# Designing a minibinder against a Chloroflexota TenI domain protein

The surface covered by the binder ran from the polar start of a helix across neighboring loops, where phenylalanines lay among lysines. It belonged to a thiamine phosphate synthase/TenI domain-containing protein from Chloroflexota.

Target sequence: MNKLPQKILCFVTPYLPKQEKYNAFLEFTKYAIDGGVNMIQIRDKNTAINLLEKFSEKIYQIAGNEICIMINSKFPSLSSHISGTHFPEEINISKFSSLPKNKLYGQSVHSINSAINSEKNKLDYIIAGSVFKSHSHPNGIYSGTKLIKNISNKTNIPIIAIGGITEQNAESVIESGADGIALISEITKNKNPYNITKSLSKIIGIR

Starting binder, 68 residues: NDKLVLSPELVEELEEMVKQLIESPDPKSALEYFEEIMKNVVLSDDDEKIFKKYHERLKAKKEAAEKQ

Backbone model:
């Protein structure tokens, strides 16, 4: 059954690993799950969706039904082992006459207007960012926790915050109204992500 | 079974995705994904001709891979 956790700790993959690195990446992901990751977004703009779906089956084998497994894609995932599809902001959801049933759908948003549109389109959640400046994107645009607070005040859609989130600032994100956080490099910079994900889980209230 | 009616912008994104499927190192699952998504979209007559050519390319890649 595809159901969102009440508080979300999301690991966004930076890329699909090469085949010789699959086992190492799966082991890394298992440590992150053991630390409290309860959503995984499989994301690689340069890889065809059929390979993302095949890799998601390997994630499902180590994670089971308790973990939300999402594919980042411009078109809906059809895999039975995937919880759903996460759409980039540029995809106009209203242009789909229907979406596969019994799946979760989320979308990236960078403004309150996009968040309102996502709620209007009846999506299950949004990922809002970038909240903080990150080493990965030092020259990017960031909105601070004010974006999260404004979205939370204007909508009822679950909010996952992304961008430059660390142990030091994660609490402020939740206090601003986020229902979860999503991370890429703050997780992947660790050889073993168990301790960082366990710390973040406590901070955001998963325990 | 409702079908997706796509704007021209979404047809362009679909075409880009299909080009990635054609280059996939797993032709069998690429063809399966293509056939399933095509069941769910509405295309103009001109676009159907283009995507039929993509379909034939995917079939050929699957058949070639099966002979190895």
């Amino acid at each position: 059954m595809n159901k969102l956790p009440q508080k979300i700790l999301c690991f966004v993959t930076p890329y699909l690993p090469k085949q010789e690195k699959y086992n190492a990446f799966l082991e890394f992901t298992k440590y992150a799950i053991d630390g409290g990751v309860n959503m995984i977004q499989i994301r690689d703009k340069n890889t065809a969706i059929n390979l993302l779906e095949k890799f998601s089956e390997k994630i499902y084998q180590i994670a089971g039904n308790e973990i939300c497994i999402m594919i980042n894609s411009k078109f809906p995932s059809l895999s039975s082992h995937i919880s759903g599809t996460h759409f980039p902001e540029e995809i106009n959801i209203s242009k789909f006459s229907s979406l596969p049933k019994n799946k979760l759908y989320g979308q990236s948003v960078h403004s309150i207007n996009s968040a309102i549109n996502s709620e209007k389109n009846k999506l299950d959640y949004i990922i809002a960012g970038s909240v903080f400046k990150s080493h990965s994107h030092p020259n990017g645009i960031y909105s601070g926790t004010k974006l999260i607070k404004n979205i939370s005040n204007k909508t009822n859609i679950p909010i996952i915050a992304i961008g430059g989130i660390t142990e030091q600032n994660a609490e402020s994100v939740i206090e601003s109204g986020a229902d979860g956080i999503a991370l890429i490099s703050e997780i992947t910079k660790n050889k073993n992500p168990y301790n960082i994900t366990k710390s973040l889980s406590k901070i955001i209230g998963i325990r | 079974n409702d079908k997706l009616v796509l704007s021209p912008e979404l047809v362009e994104e679909l075409e880009e995705m299909v080009k990635q499927l054609i280059e996939s190192p797993d032709p069998k699952s690429a063809l399966e994904y293509f056939e399933e998504i095509m069941k769910n979209v509405v295309l103009s007559d001109d676009d159907e001709k283009i995507f039929k050519k993509y379909h034939e390319r995917l079939k050929a890649k699957k058949e070639a891979a099966e002979k190895q």

The binder met this surface with its N-terminal loop, its first two helices and the loop connecting them. Each variant was made from the best design so far, called the parent sequence. Every structure was a computed model, and every effect on binding was estimated from those models rather than measured.

## 1. Positions 4 and 13

The first variant combined L to N at position 4 with E to W at position 13. In the binder's N-terminal loop, L4 had rested against target F96 and S98, while E13, in the first helix, had formed a salt bridge with target K74. Predicted binding was far weaker. No reliable complex emerged, and neither substitution could be blamed alone.

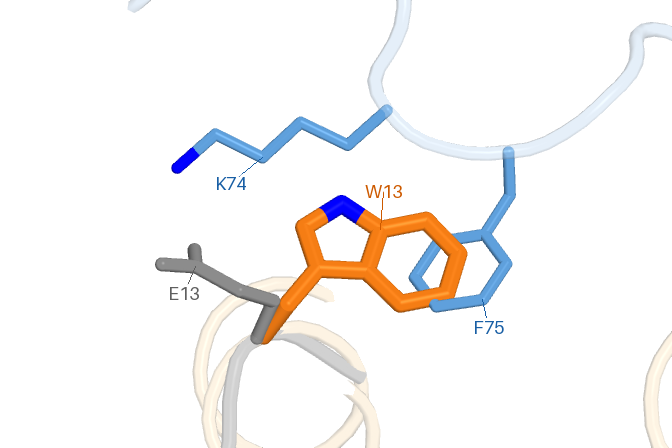
E to W at position 13, overlaid on the parent's pose, with the old side chain gray, the new one orange, and target K74 and F75 blue. In every panel, a dashed line is a polar contact in that particular model; some don't hold up in repeat predictions, and the text doesn't count them.

## 2. Position 13

Next came E to F at position 13 alone, again replacing the partner of target K74. Predicted affinity was much higher, and this became the parent sequence. The ring lay against target K74, F75, I91 and F96, suggesting that covering this hydrophobic patch was worth more than an exposed salt bridge. The binder's N-terminal loop also changed partners: D2 and K3 lost backbone hydrogen bonds, L4 traded target F96 for L99 and P100, and S7 gained a hydrogen bond to the target's K95 backbone.

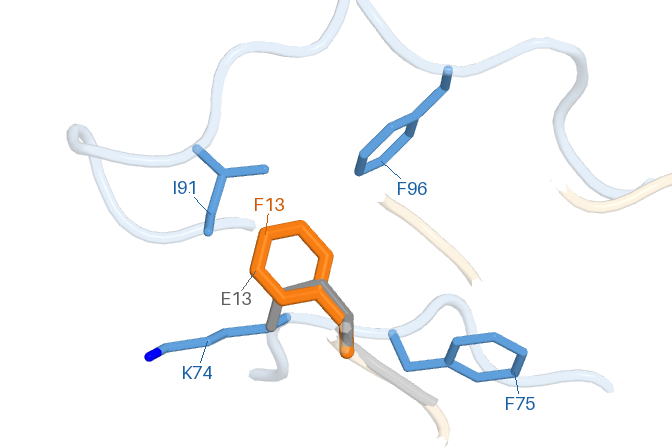
E to F at position 13, with the old binder overlaid on the new pose, beside target K74, F75, I91 and F96.

## 3. Position 7

S to T at position 7 added a methyl group to a residue that hydrogen-bonded with target K95 and S97. Predicted binding was essentially unchanged, so the parent sequence stayed. T7 kept the K95 bond and touched target F96, but its S97 bond disappeared, as did binder L4's contacts with target S98 and L99. Gains and losses perhaps cancelled.

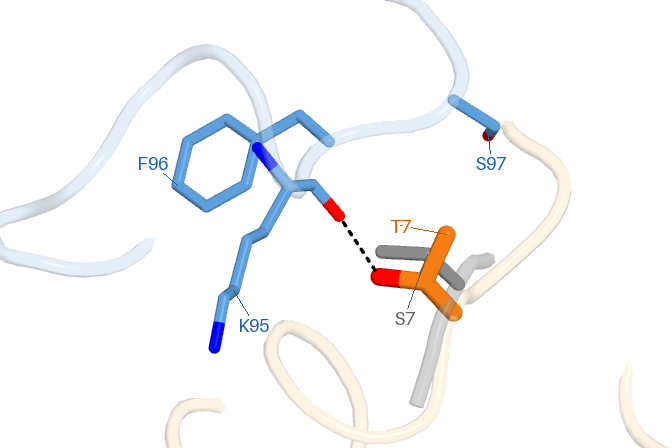
S to T at position 7, with target K95, F96 and S97.

## 4. Position 16

In the first helix, E to Y at position 16 replaced the glutamate now salt-bridged to target K74. The variant was a far poorer predicted binder and was dropped. Its placement was uncertain, but losing the charge beside that lysine was a plausible cause.

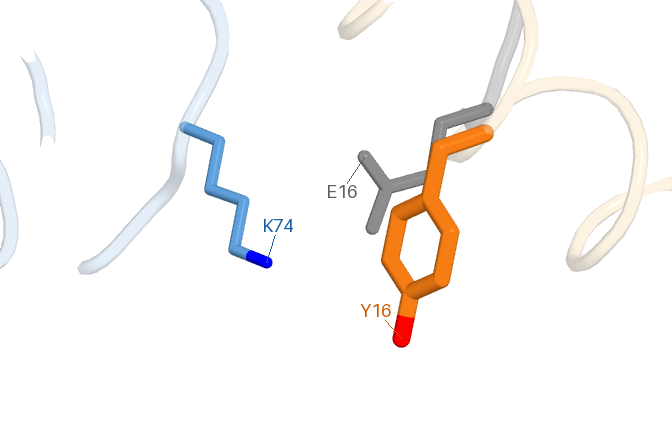
E to Y at position 16, beside target K74.

## 5. Position 33

In the second helix, Y to I at position 33 removed a ring that lay against target I49, N50 and E53. Predicted affinity was much lower, with no dependable pose. The shorter, branched isoleucine probably could not span the same surface.

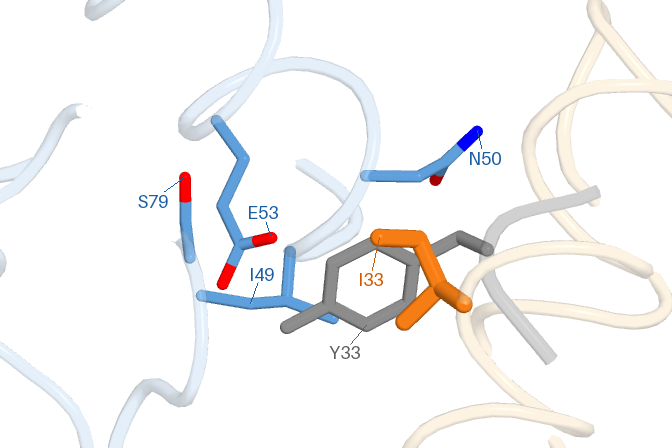
Y to I at position 33, with target I49, N50, E53 and S79.

## 6. Position 26

D to T at position 26 neutralized a connecting-loop residue that paired with target K54. Predicted binding was weaker, and aspartate stayed. Threonine hydrogen-bonded to target N50 and touched L51, which apparently did not repay the lost interaction with the lysine.

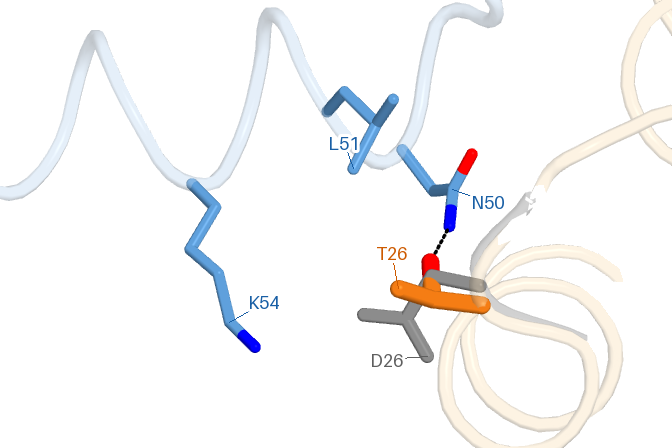
D to T at position 26, with target N50, L51 and K54.

## 7. Positions 14 and 21

This variant paired L to V at position 14 with L to Y at position 21, both in the first helix. L14 had touched target F75, and L21 had covered target I49 and N50. The result was a much poorer predicted binder that could not be placed reliably. Valine may have left a gap, or tyrosine may have crowded the interface.

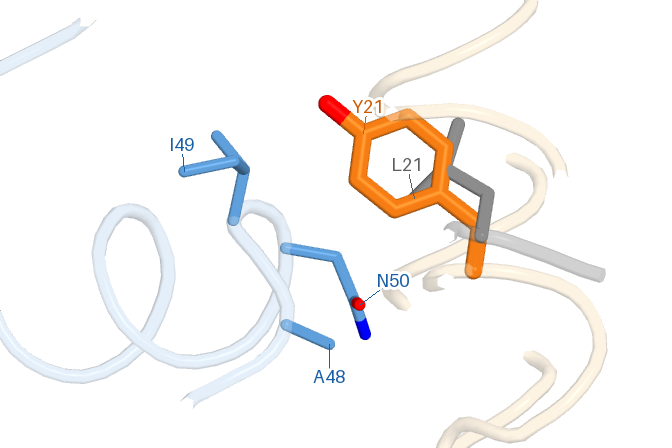
L to Y at position 21, with target A48, I49 and N50.

## 8. Position 24

S to A at position 24 removed a connecting-loop hydroxyl that hydrogen-bonded to target N50. Predicted affinity was far lower, and the pose became uncertain. Since only an oxygen had been removed, that hydrogen bond probably helped seat the loop.

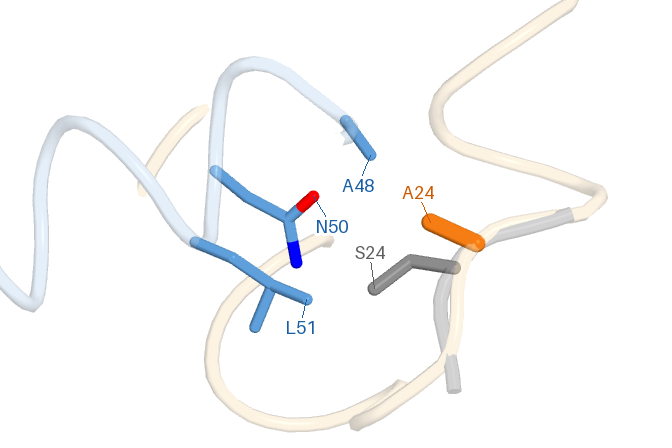
S to A at position 24, with target A48, N50 and L51.

## 9. Positions 2 and 26

D to E at position 2 came with D to L at position 26. D2 had lacked a consistent partner, whereas D26 had paired with target K54. Predicted affinity stayed about level, and neither substitution was kept. E2 formed a salt bridge with target K101, while L26 leaned on target L51 and K54 and bonded to N50 through its backbone. Either set of contacts might have offset the lost charge pair.

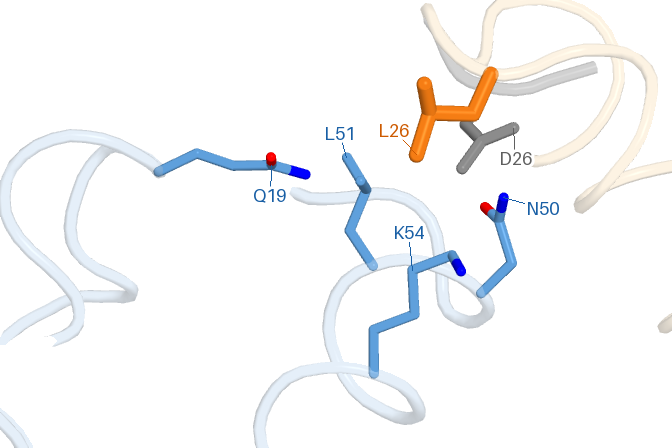
D to L at position 26, with target N50, L51 and K54.

## 10. Position 25

P to L at position 25 replaced the connecting-loop proline that sat against target L51. Predicted binding was much weaker. There was no trustworthy pose to inspect, though proline's restricted backbone may have held the loop in shape.

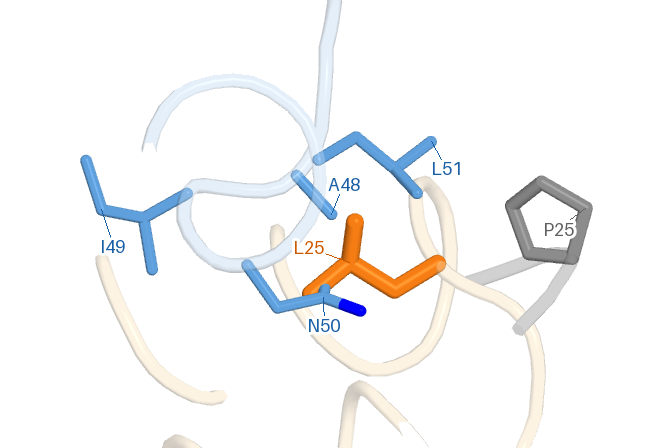
P to L at position 25, overlaid on the parent's pose, with target A48, I49, N50 and L51.

## 11. Position 17

M to Q at position 17 put an amide in the first helix, where methionine had touched target I49 and F75. This was a better predicted binder and became the parent sequence. Glutamine kept the I49 contact but not the one with F75, so the contacts did not explain the gain.

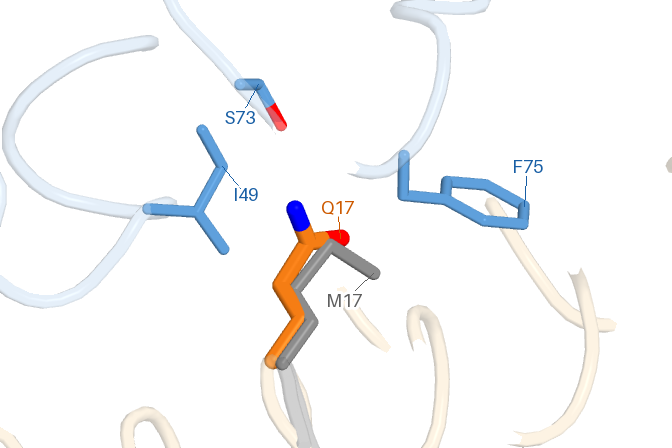
M to Q at position 17, with target I49, S73 and F75.

## 12. Positions 24 and 33

S to T at position 24 was combined with Y to R at position 33. The serine had bonded to target N50, and the tyrosine had covered target I49, N50 and E53. Predicted affinity was far lower, and no convincing complex formed in the model. Crowding by the added methyl or loss of the ring could have been responsible.

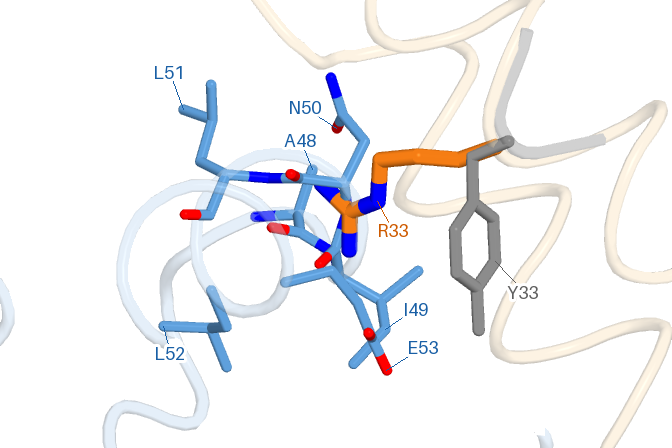
Y to R at position 33, overlaid on the parent's pose, with target residues A48 through E53.

## 13. Positions 7 and 37

S to T at position 7 returned, alongside I to V at position 37. S7 had bonded to target K95 and S97, and I37, in the second helix, had touched target L78. Predicted binding was stronger, and both substitutions entered the parent sequence.

T7 bonded to the target's K95 backbone and rested on F96 and S97. Binder V37, L4 and Q17 now all met target F75, although L4 left target S98 and P100. Closer packing around F75 may have helped. Threonine alone had been neutral in an earlier parent, hinting at a role for valine, but valine was never tested separately.

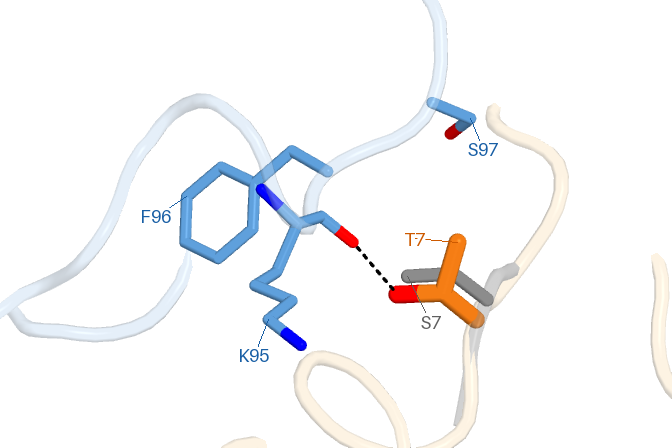
S to T at position 7, beside target K95, F96 and S97.

## 14. Positions 10 and 14

L to F at position 10 accompanied L to M at position 14. Both first-helix leucines had touched target F75, and L10 also reached target P76 and F96. This variant was a far poorer predicted binder, with an unresolved pose. Both replacements were hydrophobic, so shape probably mattered at one or both sites.

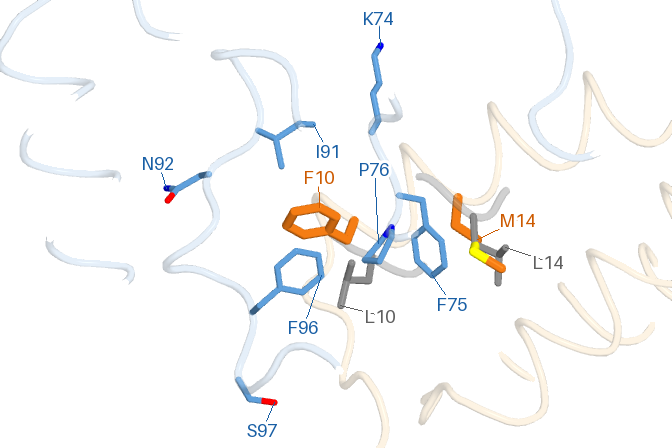
L to F at position 10 and L to M at position 14, with target residues including F75, P76, I91 and F96.

## 15. Position 29

S to L at position 29 replaced a second-helix serine that hydrogen-bonded to target N50 and touched K54. Predicted affinity was much lower, and the binder had no well-defined placement. Leucine lacked the hydroxyl and may also have been too bulky.

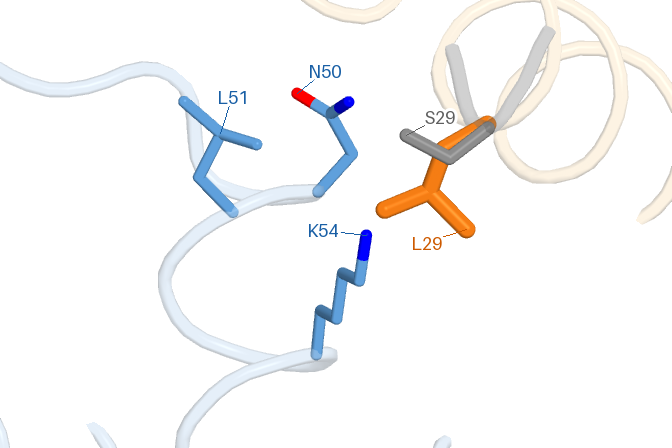
S to L at position 29, with target N50, L51 and K54.

## What the predictions favored

The best design was variant 13, a far better predicted binder than the start. It carried S to T at position 7, E to F at position 13, M to Q at position 17 and I to V at position 37.

Final sequence: NDKLVLTPELVEFLEEQVKQLIESPDPKSALEYFEEVMKNVVLSDDDEKIFKKYHERLKAKKEAAEKQ

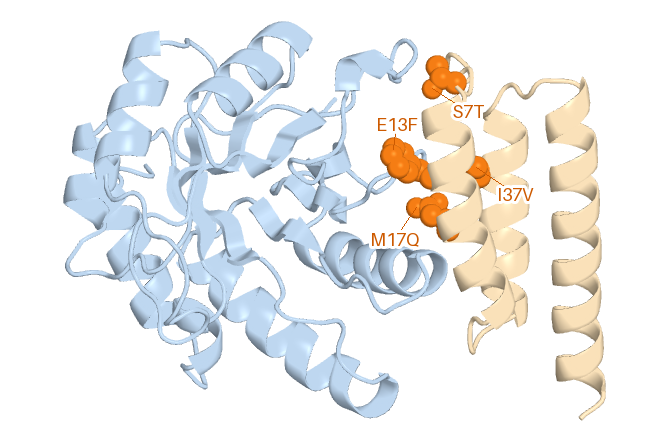
The final complex, with the target pale blue, the binder pale orange and side chains that differ from the start as orange spheres.

Around target F75 and F96, the predictions favored a closely fitted hydrophobic surface: above all phenylalanine at binder position 13, with leucines at 10 and 14, and T7 and V37 as a pair. At its edge they favored polar binder residues, with E16 pairing with target K74, and Q17, which hydrogen-bonded to target S73 in the final model.

Around target I49 and N50, they favored small hydroxyl side chains at binder positions 24 and 29, proline at 25, leucine at 21 and tyrosine at 33. Position 26 seemed more tolerant, faring best when it still reached target K54.

The changes to avoid were removing those hydroxyls, the proline, the ring at 33 or the charge at 16. Paired substitutions among the first helix's leucines also fared badly, suggesting that a hydrophobic side chain had to have the right shape to suit this target.